# A minibinder on the helical face of a tetratricopeptide repeat protein

The binder covers a helical surface of a Streptomyces tetratricopeptide repeat protein, where a hydrophobic patch is bordered by arginines and aspartates. Every structure and binding effect described here is a model prediction, and none comes from experiment.

Target sequence: MWAGRGEWLCAQEWARLLAGQGCEEQALEVLAPYVATGWWTAVRTTAELLESWGRADEAIVLSRSRLEAGHPLALEFHARLLARHGRDDEAFDLLRPHIQD

Starting binder, 92 residues: SEEEEENEEIIELMEKALKAFEEAMKETDDPEELKEIMGEPVKELKEKAKGNPFLALLFDVLSIRFERSKSPKSQAAVLLRFLIELKKIFKQ

Here is the predicted structure of the unmutated complex.
Amino acid sequence: MWAGRGEWLCAQEWARLLAGQGCEEQALEVLAPYVATGWWTAVRTTAELLESWGRADEAIVLSRSRLEAGHPLALEFHARLLARHGRDDEAFDLLRPHIQD
Amino acid sequence: SEEEEENEEIIELMEKALKAFEEAMKETDDPEELKEIMGEPVKELKEKAKGNPFLALLFDVLSIRFERSKSPKSQAAVLLRFLIELKKIFKQ
Repeated sequence: MWAGRGEWLCAQEWARLLAGQGCEEQALEVLAPYVATGWWTAVRTTAELLESWGRADEAIVLSRSRLEAGHPLALEFHARLLARHGRDDEAFDLLRPHIQD
Repeated sequence: SEEEEENEEIIELMEKALKAFEEAMKETDDPEELKEIMGEPVKELKEKAKGNPFLALLFDVLSIRFERSKSPKSQAAVLLRFLIELKKIFKQ
């Protein structure tokens, strides 16, 4: 049973410890219930871990799902993530309508 | 309006930066010198852009791409591409 913010902080720390041991899939399993809710903090944390493991395409897919859901913090995160991985044309296309409007 | 005035100012700075880039290309083919010459025009444009959060984010994207570029030649190309694309945004 999850008791809110305190349990998230524990899950986050546990996932980071597993990541440090190279247990990537176990770390993802720990975070999965939180990611499934669509909660931005969990999605961002998971995307950052995926990126740190060289799994940037998976991080981009995950980040895009929150952007498509209209989450206000997702735009900035996603645009920077794309730029870090040589997909700056996509970041530009993403931002163009916002600047023109 | 205030937004239209800000957009016109940004357009003027973009044209100034692009003209500076074109003139710098006449004076040097050294990408390090080109980067140095373009520093102030780009900085001026970036400062004006802070009033628009989406445009400011676009400059963050530029900065990230610029830092990823492994050579001065690639960095110069990134700058030119960015100025051209930015001009297209405000031309419409």

The binder meets this surface with its third and fourth helices. Each round makes one binder mutation in the reference, the best design so far, and compares the two.

## The aromatic contact on helix 3

In round 1, the p.Phe54Tyr substitution enhances predicted affinity. Binder Phe54 rests against target Leu75 and His98; tyrosine keeps both and also reaches Ile99. Its hydroxyl lengthens the side chain while preserving the ring, which may improve the fit. Tyr54 is carried forward in the new reference.

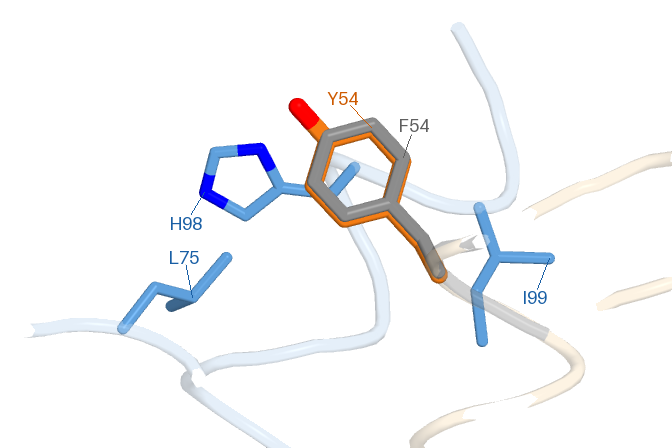
The p.Phe54Tyr site, with the old side chain gray, the new one orange, and target Leu75, His98 and Ile99 blue. These views use one predicted model apiece and draw its polar contacts as dashes; a bond that most other predictions lack is treated as absent in the text.

## Along helix 4

Round 2 tries p.Arg81Tyr, and the verdict on predicted binding is that it worsens. Binder Arg81 forms a salt bridge with target Asp89 and lies against Phe92. Tyrosine touches both but carries no charge, so the missing bridge is the likely cost.

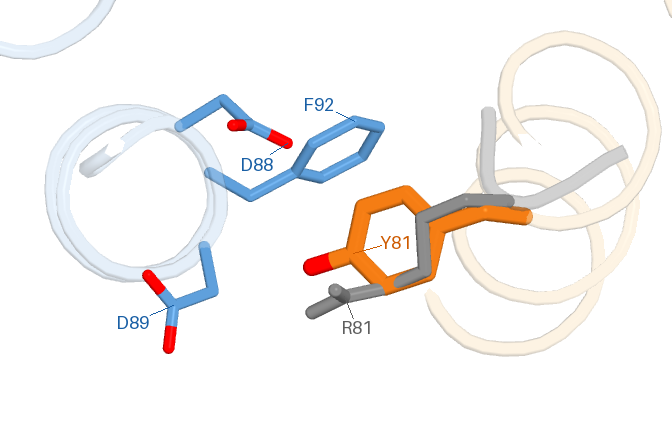
The p.Arg81Tyr mutation beside target Asp88, Asp89 and Phe92.

In round 3, p.Arg81Glu renders the binder less potent in the model. Glutamate keeps neither of arginine's contacts and finds no stable replacement. Its negative charge is probably unwelcome near target Asp88 and Asp89.

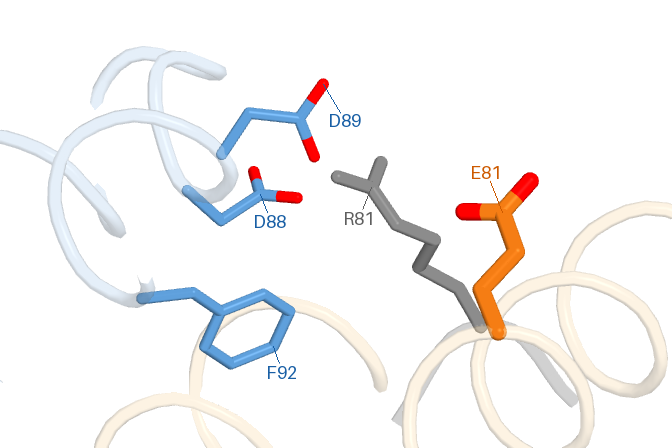
The p.Arg81Glu mutation with target Asp88, Asp89 and Phe92.

Round 4 brings p.Glu85Arg, with little consequence for predicted complex formation. Binder Glu85 pairs with target Arg96, whereas arginine pairs with target Asp89 and Asp93; both touch Phe92. Either charge can apparently find a partner here, and the reference keeps glutamate.

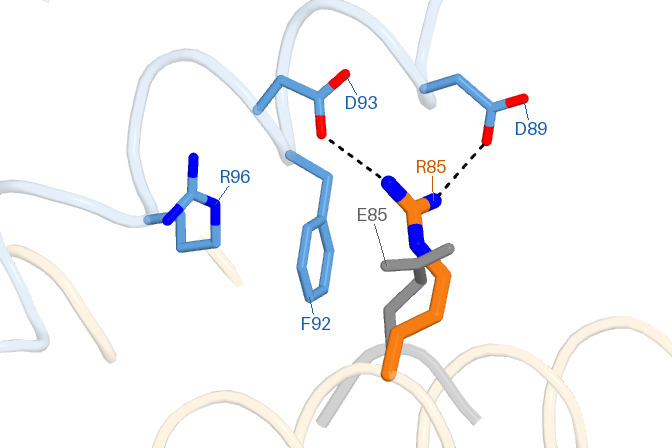
The p.Glu85Arg mutation among target Asp89, Phe92, Asp93 and Arg96.

If p.Ile89Ser is applied, as in round 5, predicted binding stays flat. Serine still touches target Ile99 but gives up isoleucine's contact with Arg96 and the backbone hydrogen bond to Gln100. Those interactions seem to contribute little, and binder Ile89 stays.

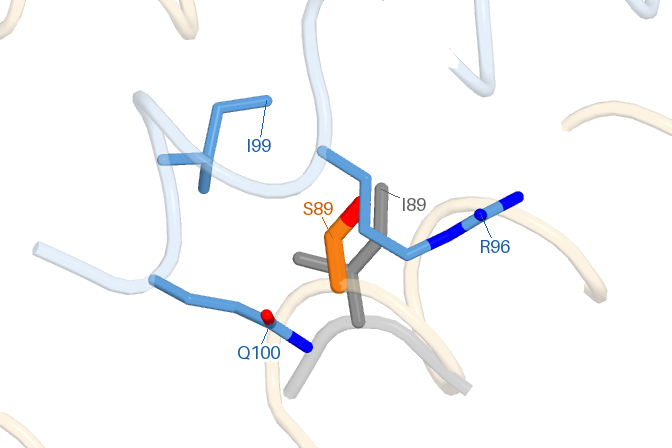
The p.Ile89Ser mutation near target Arg96, Ile99 and Gln100.

In round 6, the p.Arg81Leu substitution sharply reduces predicted affinity. Leucine cannot reproduce arginine's salt bridge to target Asp89. The modelled complex is too uncertain for contacts to be read, so they cannot explain why this loss is so large.

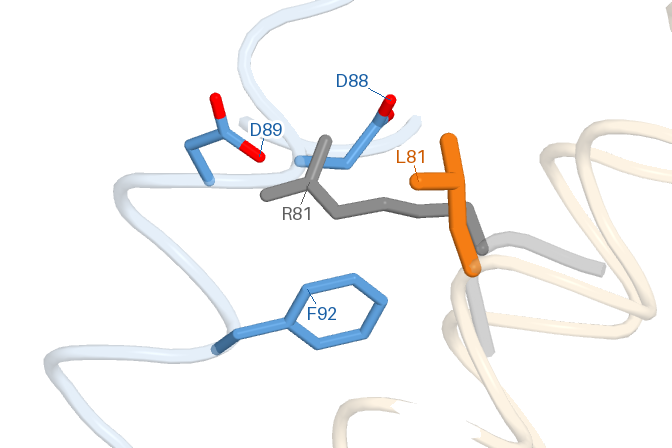
The p.Arg81Leu mutation with target Asp88, Asp89 and Phe92.

## Across the hydrophobic patch and its charged border

For p.Ile64Val in round 7, the computed verdict is much weaker binding. Binder Ile64, on helix 3, nestles against target Arg80, Ala83 and Arg84. Valine, one carbon smaller, no longer reaches Arg80, and neighbouring binder Arg65 loses touch with target Ala83 and Gly86. Arginine's hydrocarbon stem offers a nonpolar surface, which isoleucine may be just long enough to use.

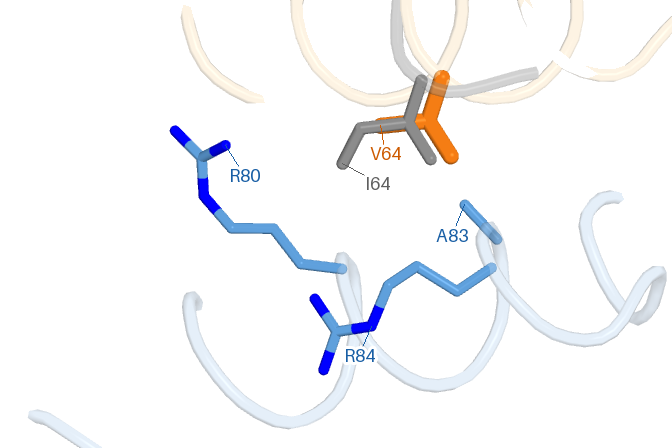
The p.Ile64Val mutation beside target Arg80, Ala83 and Arg84.

In round 8, p.Arg81Lys leaves the binder's predicted potency about the same. Lysine preserves the bridge to target Asp89 and the contact with Phe92, and adds a bridge to Asp88. It is tolerated where tyrosine, glutamate and leucine are not, which suggests that positive charge is the requirement. The reference retains Arg81.

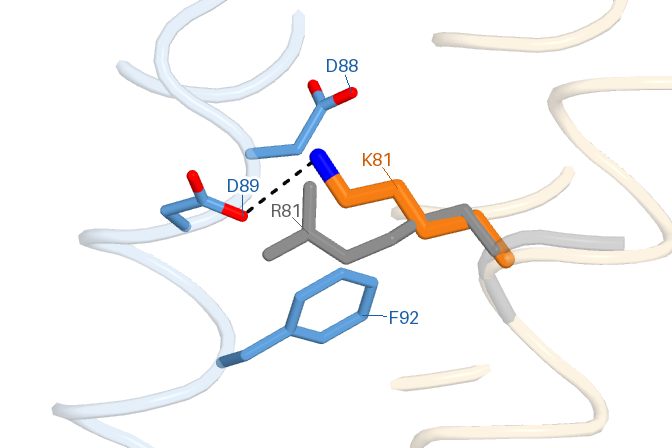
The p.Arg81Lys mutation near target Asp88, Asp89 and Phe92.

Round 9 introduces p.Tyr54Gln, and the consequence for modelled complex formation is a large loss. Glutamine still meets target His98 and Ile99 but lets go of Leu75. A flexible polar amide is probably a poor substitute for a broad ring on this largely nonpolar surface.

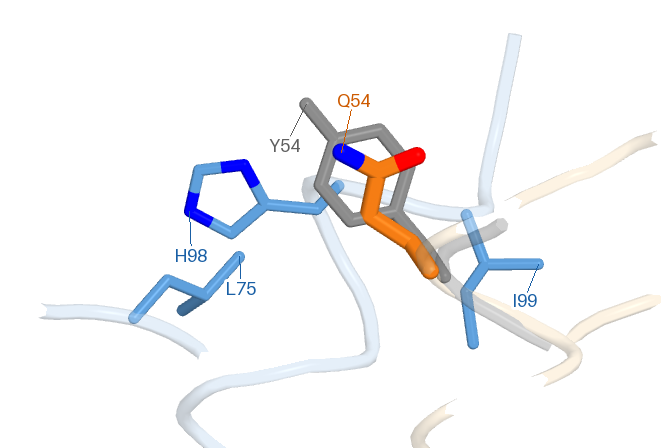
The p.Tyr54Gln mutation with target Leu75, His98 and Ile99.

If the binder takes p.Arg65Gln, in round 10, expected binding holds level. On helix 3, a salt bridge to target Asp88 becomes a hydrogen bond, and contacts with Ala83 and Gly86 disappear. A neutral polar partner seems sufficient here, though it does not displace Arg65 from the reference.

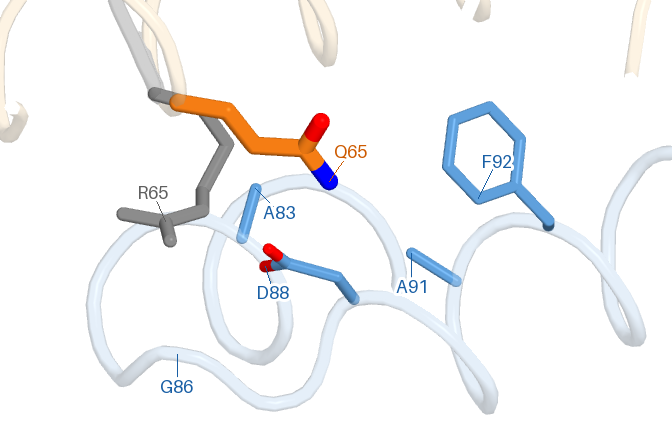
The p.Arg65Gln mutation among target Ala83, Gly86, Asp88, Ala91 and Phe92.

In round 11, the p.Tyr54Met substitution greatly reduces computed affinity. Methionine touches target Leu75, His98 and Ile99 just as tyrosine does, so its partners alone do not explain the drop. Taken with the glutamine result, this suggests that the flat, rigid ring matters more than simply being hydrophobic.

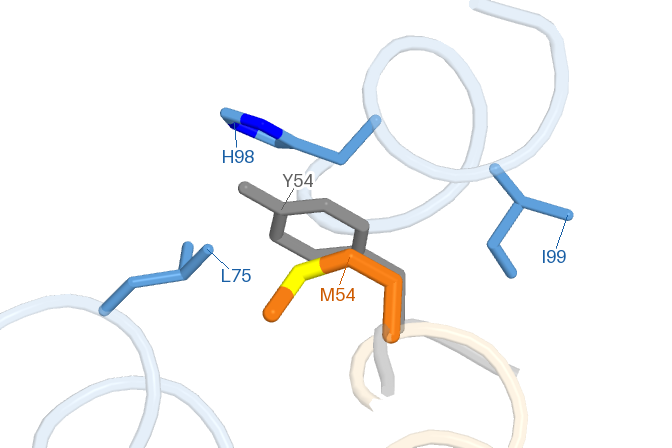
The p.Tyr54Met mutation beside target Leu75, His98 and Ile99.

## Around target Ile99

Round 12 tests p.Asn52Asp, and the predicted verdict is weaker binding. This binder loop residue only grazes target Ile99 in either form. Elsewhere, binder Ile89 loses its backbone hydrogen bond to target Gln100, but that also happens harmlessly in round 8. The contacts offer no clear explanation.

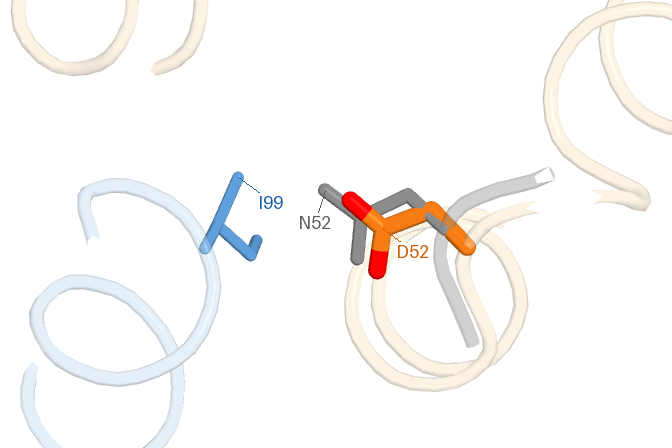
The p.Asn52Asp mutation near target Ile99.

In round 13, p.Ile89Trp renders the binder neither more nor less potent in the model. Tryptophan spreads over target Phe92, Arg96, Ile99 and Gln100, without the earlier backbone hydrogen bond. Since small serine is also tolerated, size appears to matter little here, and isoleucine remains.

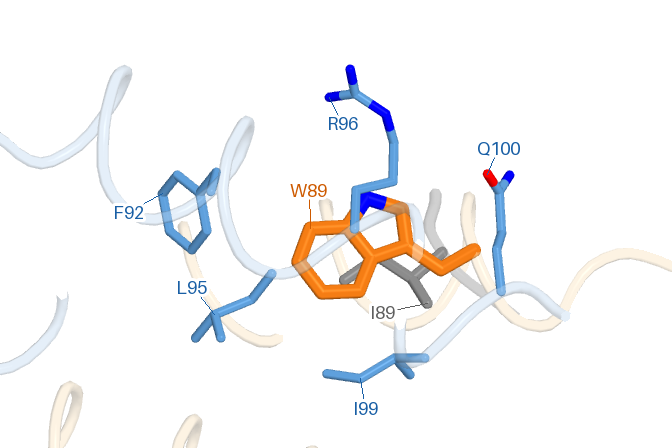
The p.Ile89Trp mutation among target Phe92, Leu95, Arg96, Ile99 and Gln100.

## The middle of the patch

Round 14 makes p.Leu57Arg, with a large loss in predicted complex formation. Binder Leu57, on helix 3, fits among target Leu75, Glu76, Ala79 and Leu95. With arginine, the model finds no reliable bound arrangement. A long, charged side chain plausibly cannot be accommodated in this mostly nonpolar site, even with a glutamate nearby.

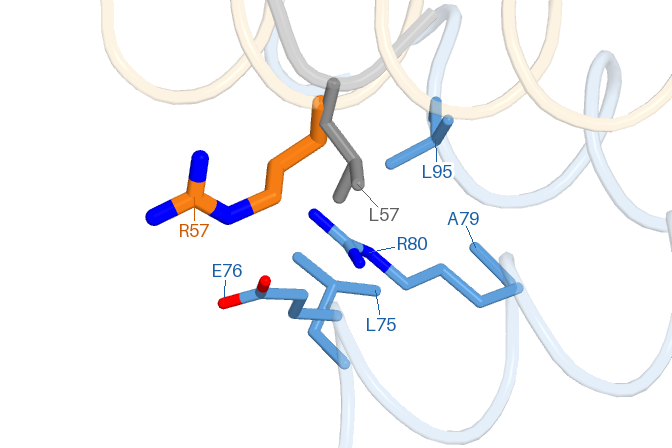
The p.Leu57Arg mutation with target Leu75, Glu76, Ala79, Arg80 and Leu95.

If p.Phe82Trp is applied, in round 15, computed binding stays about level. Either ring on binder helix 4 leans on target Phe92. The larger one finds no new partner, which may be why it adds nothing, and Phe82 is kept.

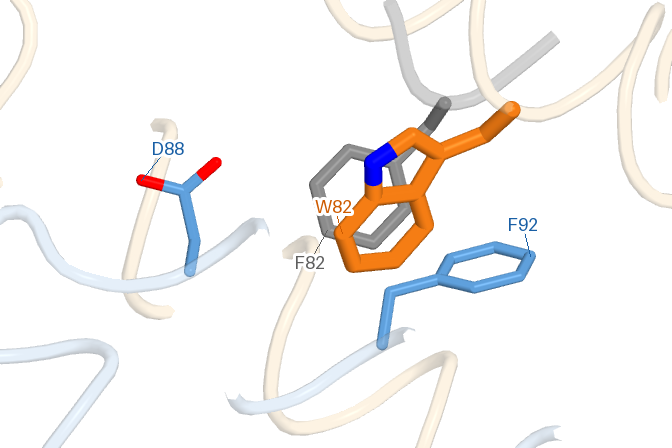
The p.Phe82Trp mutation beside target Asp88 and Phe92.

In round 16, the p.Leu58Val substitution reduces predicted affinity. Binder Leu58 extends from helix 3 to target Phe92, Leu95 and Ile99, while valine falls short of Ile99. Binder Arg81 also loses contact with target Phe92. As at position 64, a shorter hydrophobic side chain seems to leave the site underfilled.

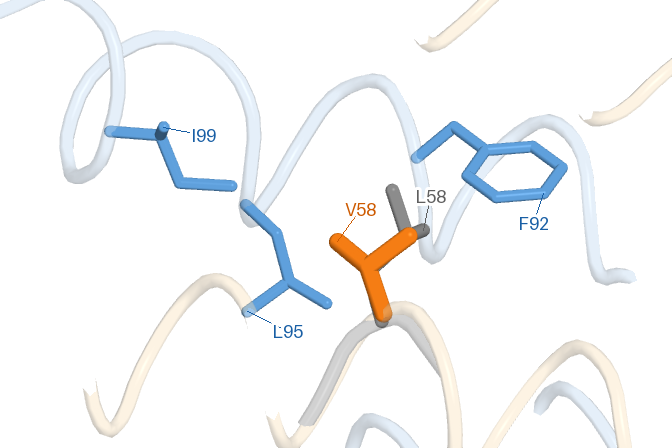
The p.Leu58Val mutation with target Phe92, Leu95 and Ile99.

## The polar rim

For p.Gln92Asn in round 17, the verdict on modelled binding is steady. The binder's terminal glutamine touches target Gln100, which the shorter asparagine only brushes. This contact at the chain end appears dispensable, and the reference is unchanged.

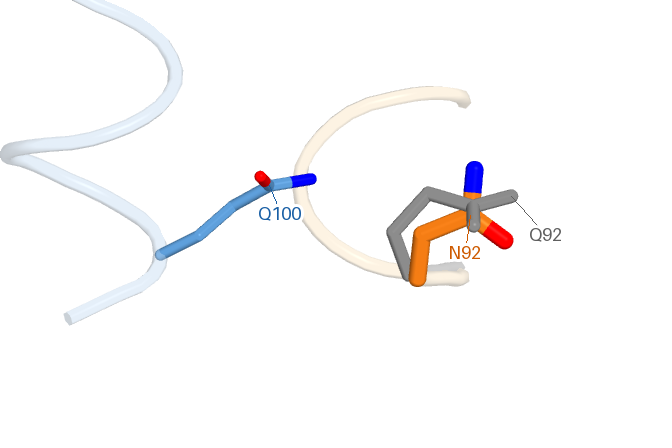
The p.Gln92Asn mutation near target Gln100.

In round 18, p.Asp60Thr renders the binder more potent in the prediction. Binder Asp60, on helix 3, lies against target Arg80 and forms a salt bridge with it, whereas threonine hardly reaches it. The contacts do not explain the gain. One possibility is that the bridge fails to repay the cost of stripping water from its charges. Thr60 enters the reference.

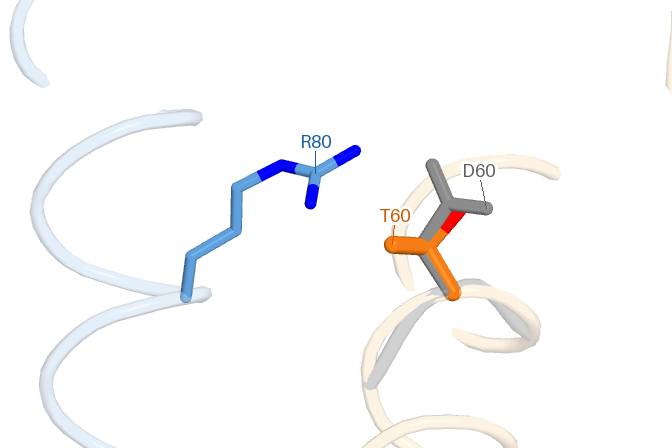
The p.Asp60Thr mutation beside target Arg80.

## The interface as a whole

The best design is p.Phe54Tyr + p.Asp60Thr. It is predicted to bind far better than the starting binder, with a confidently modelled interface.

Final sequence: SEEEEENEEIIELMEKALKAFEEAMKETDDPEELKEIMGEPVKELKEKAKGNPYLALLFTVLSIRFERSKSPKSQAAVLLRFLIELKKIFKQ

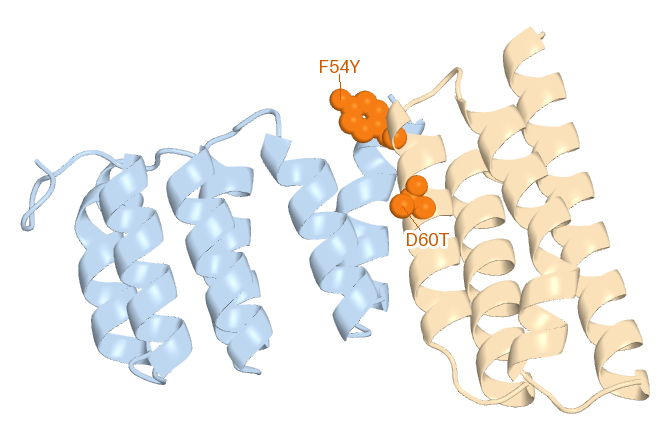
The whole final complex, with the target pale blue, the binder pale orange, and the side chains from p.Phe54Tyr + p.Asp60Thr as orange spheres.

The predictions favor a close hydrophobic fit along binder helix 3: an aromatic ring at 54, preferably tyrosine, leucines at 57 and 58, and isoleucine at 64. On helix 4 they favor a positive charge at 81, either arginine or lysine, facing target Asp89. Other salt bridges appear less important, since binder position 65 accepts glutamine, 85 accepts either charge, and 60 does better with threonine. Binder positions 82, 89 and 92 tolerate the replacements tried without benefit.

The changes to avoid in the binder, on these predictions, are removing the ring at 54, shortening 58 or 64, placing arginine at 57 or aspartate at 52, and giving up the positive charge at 81.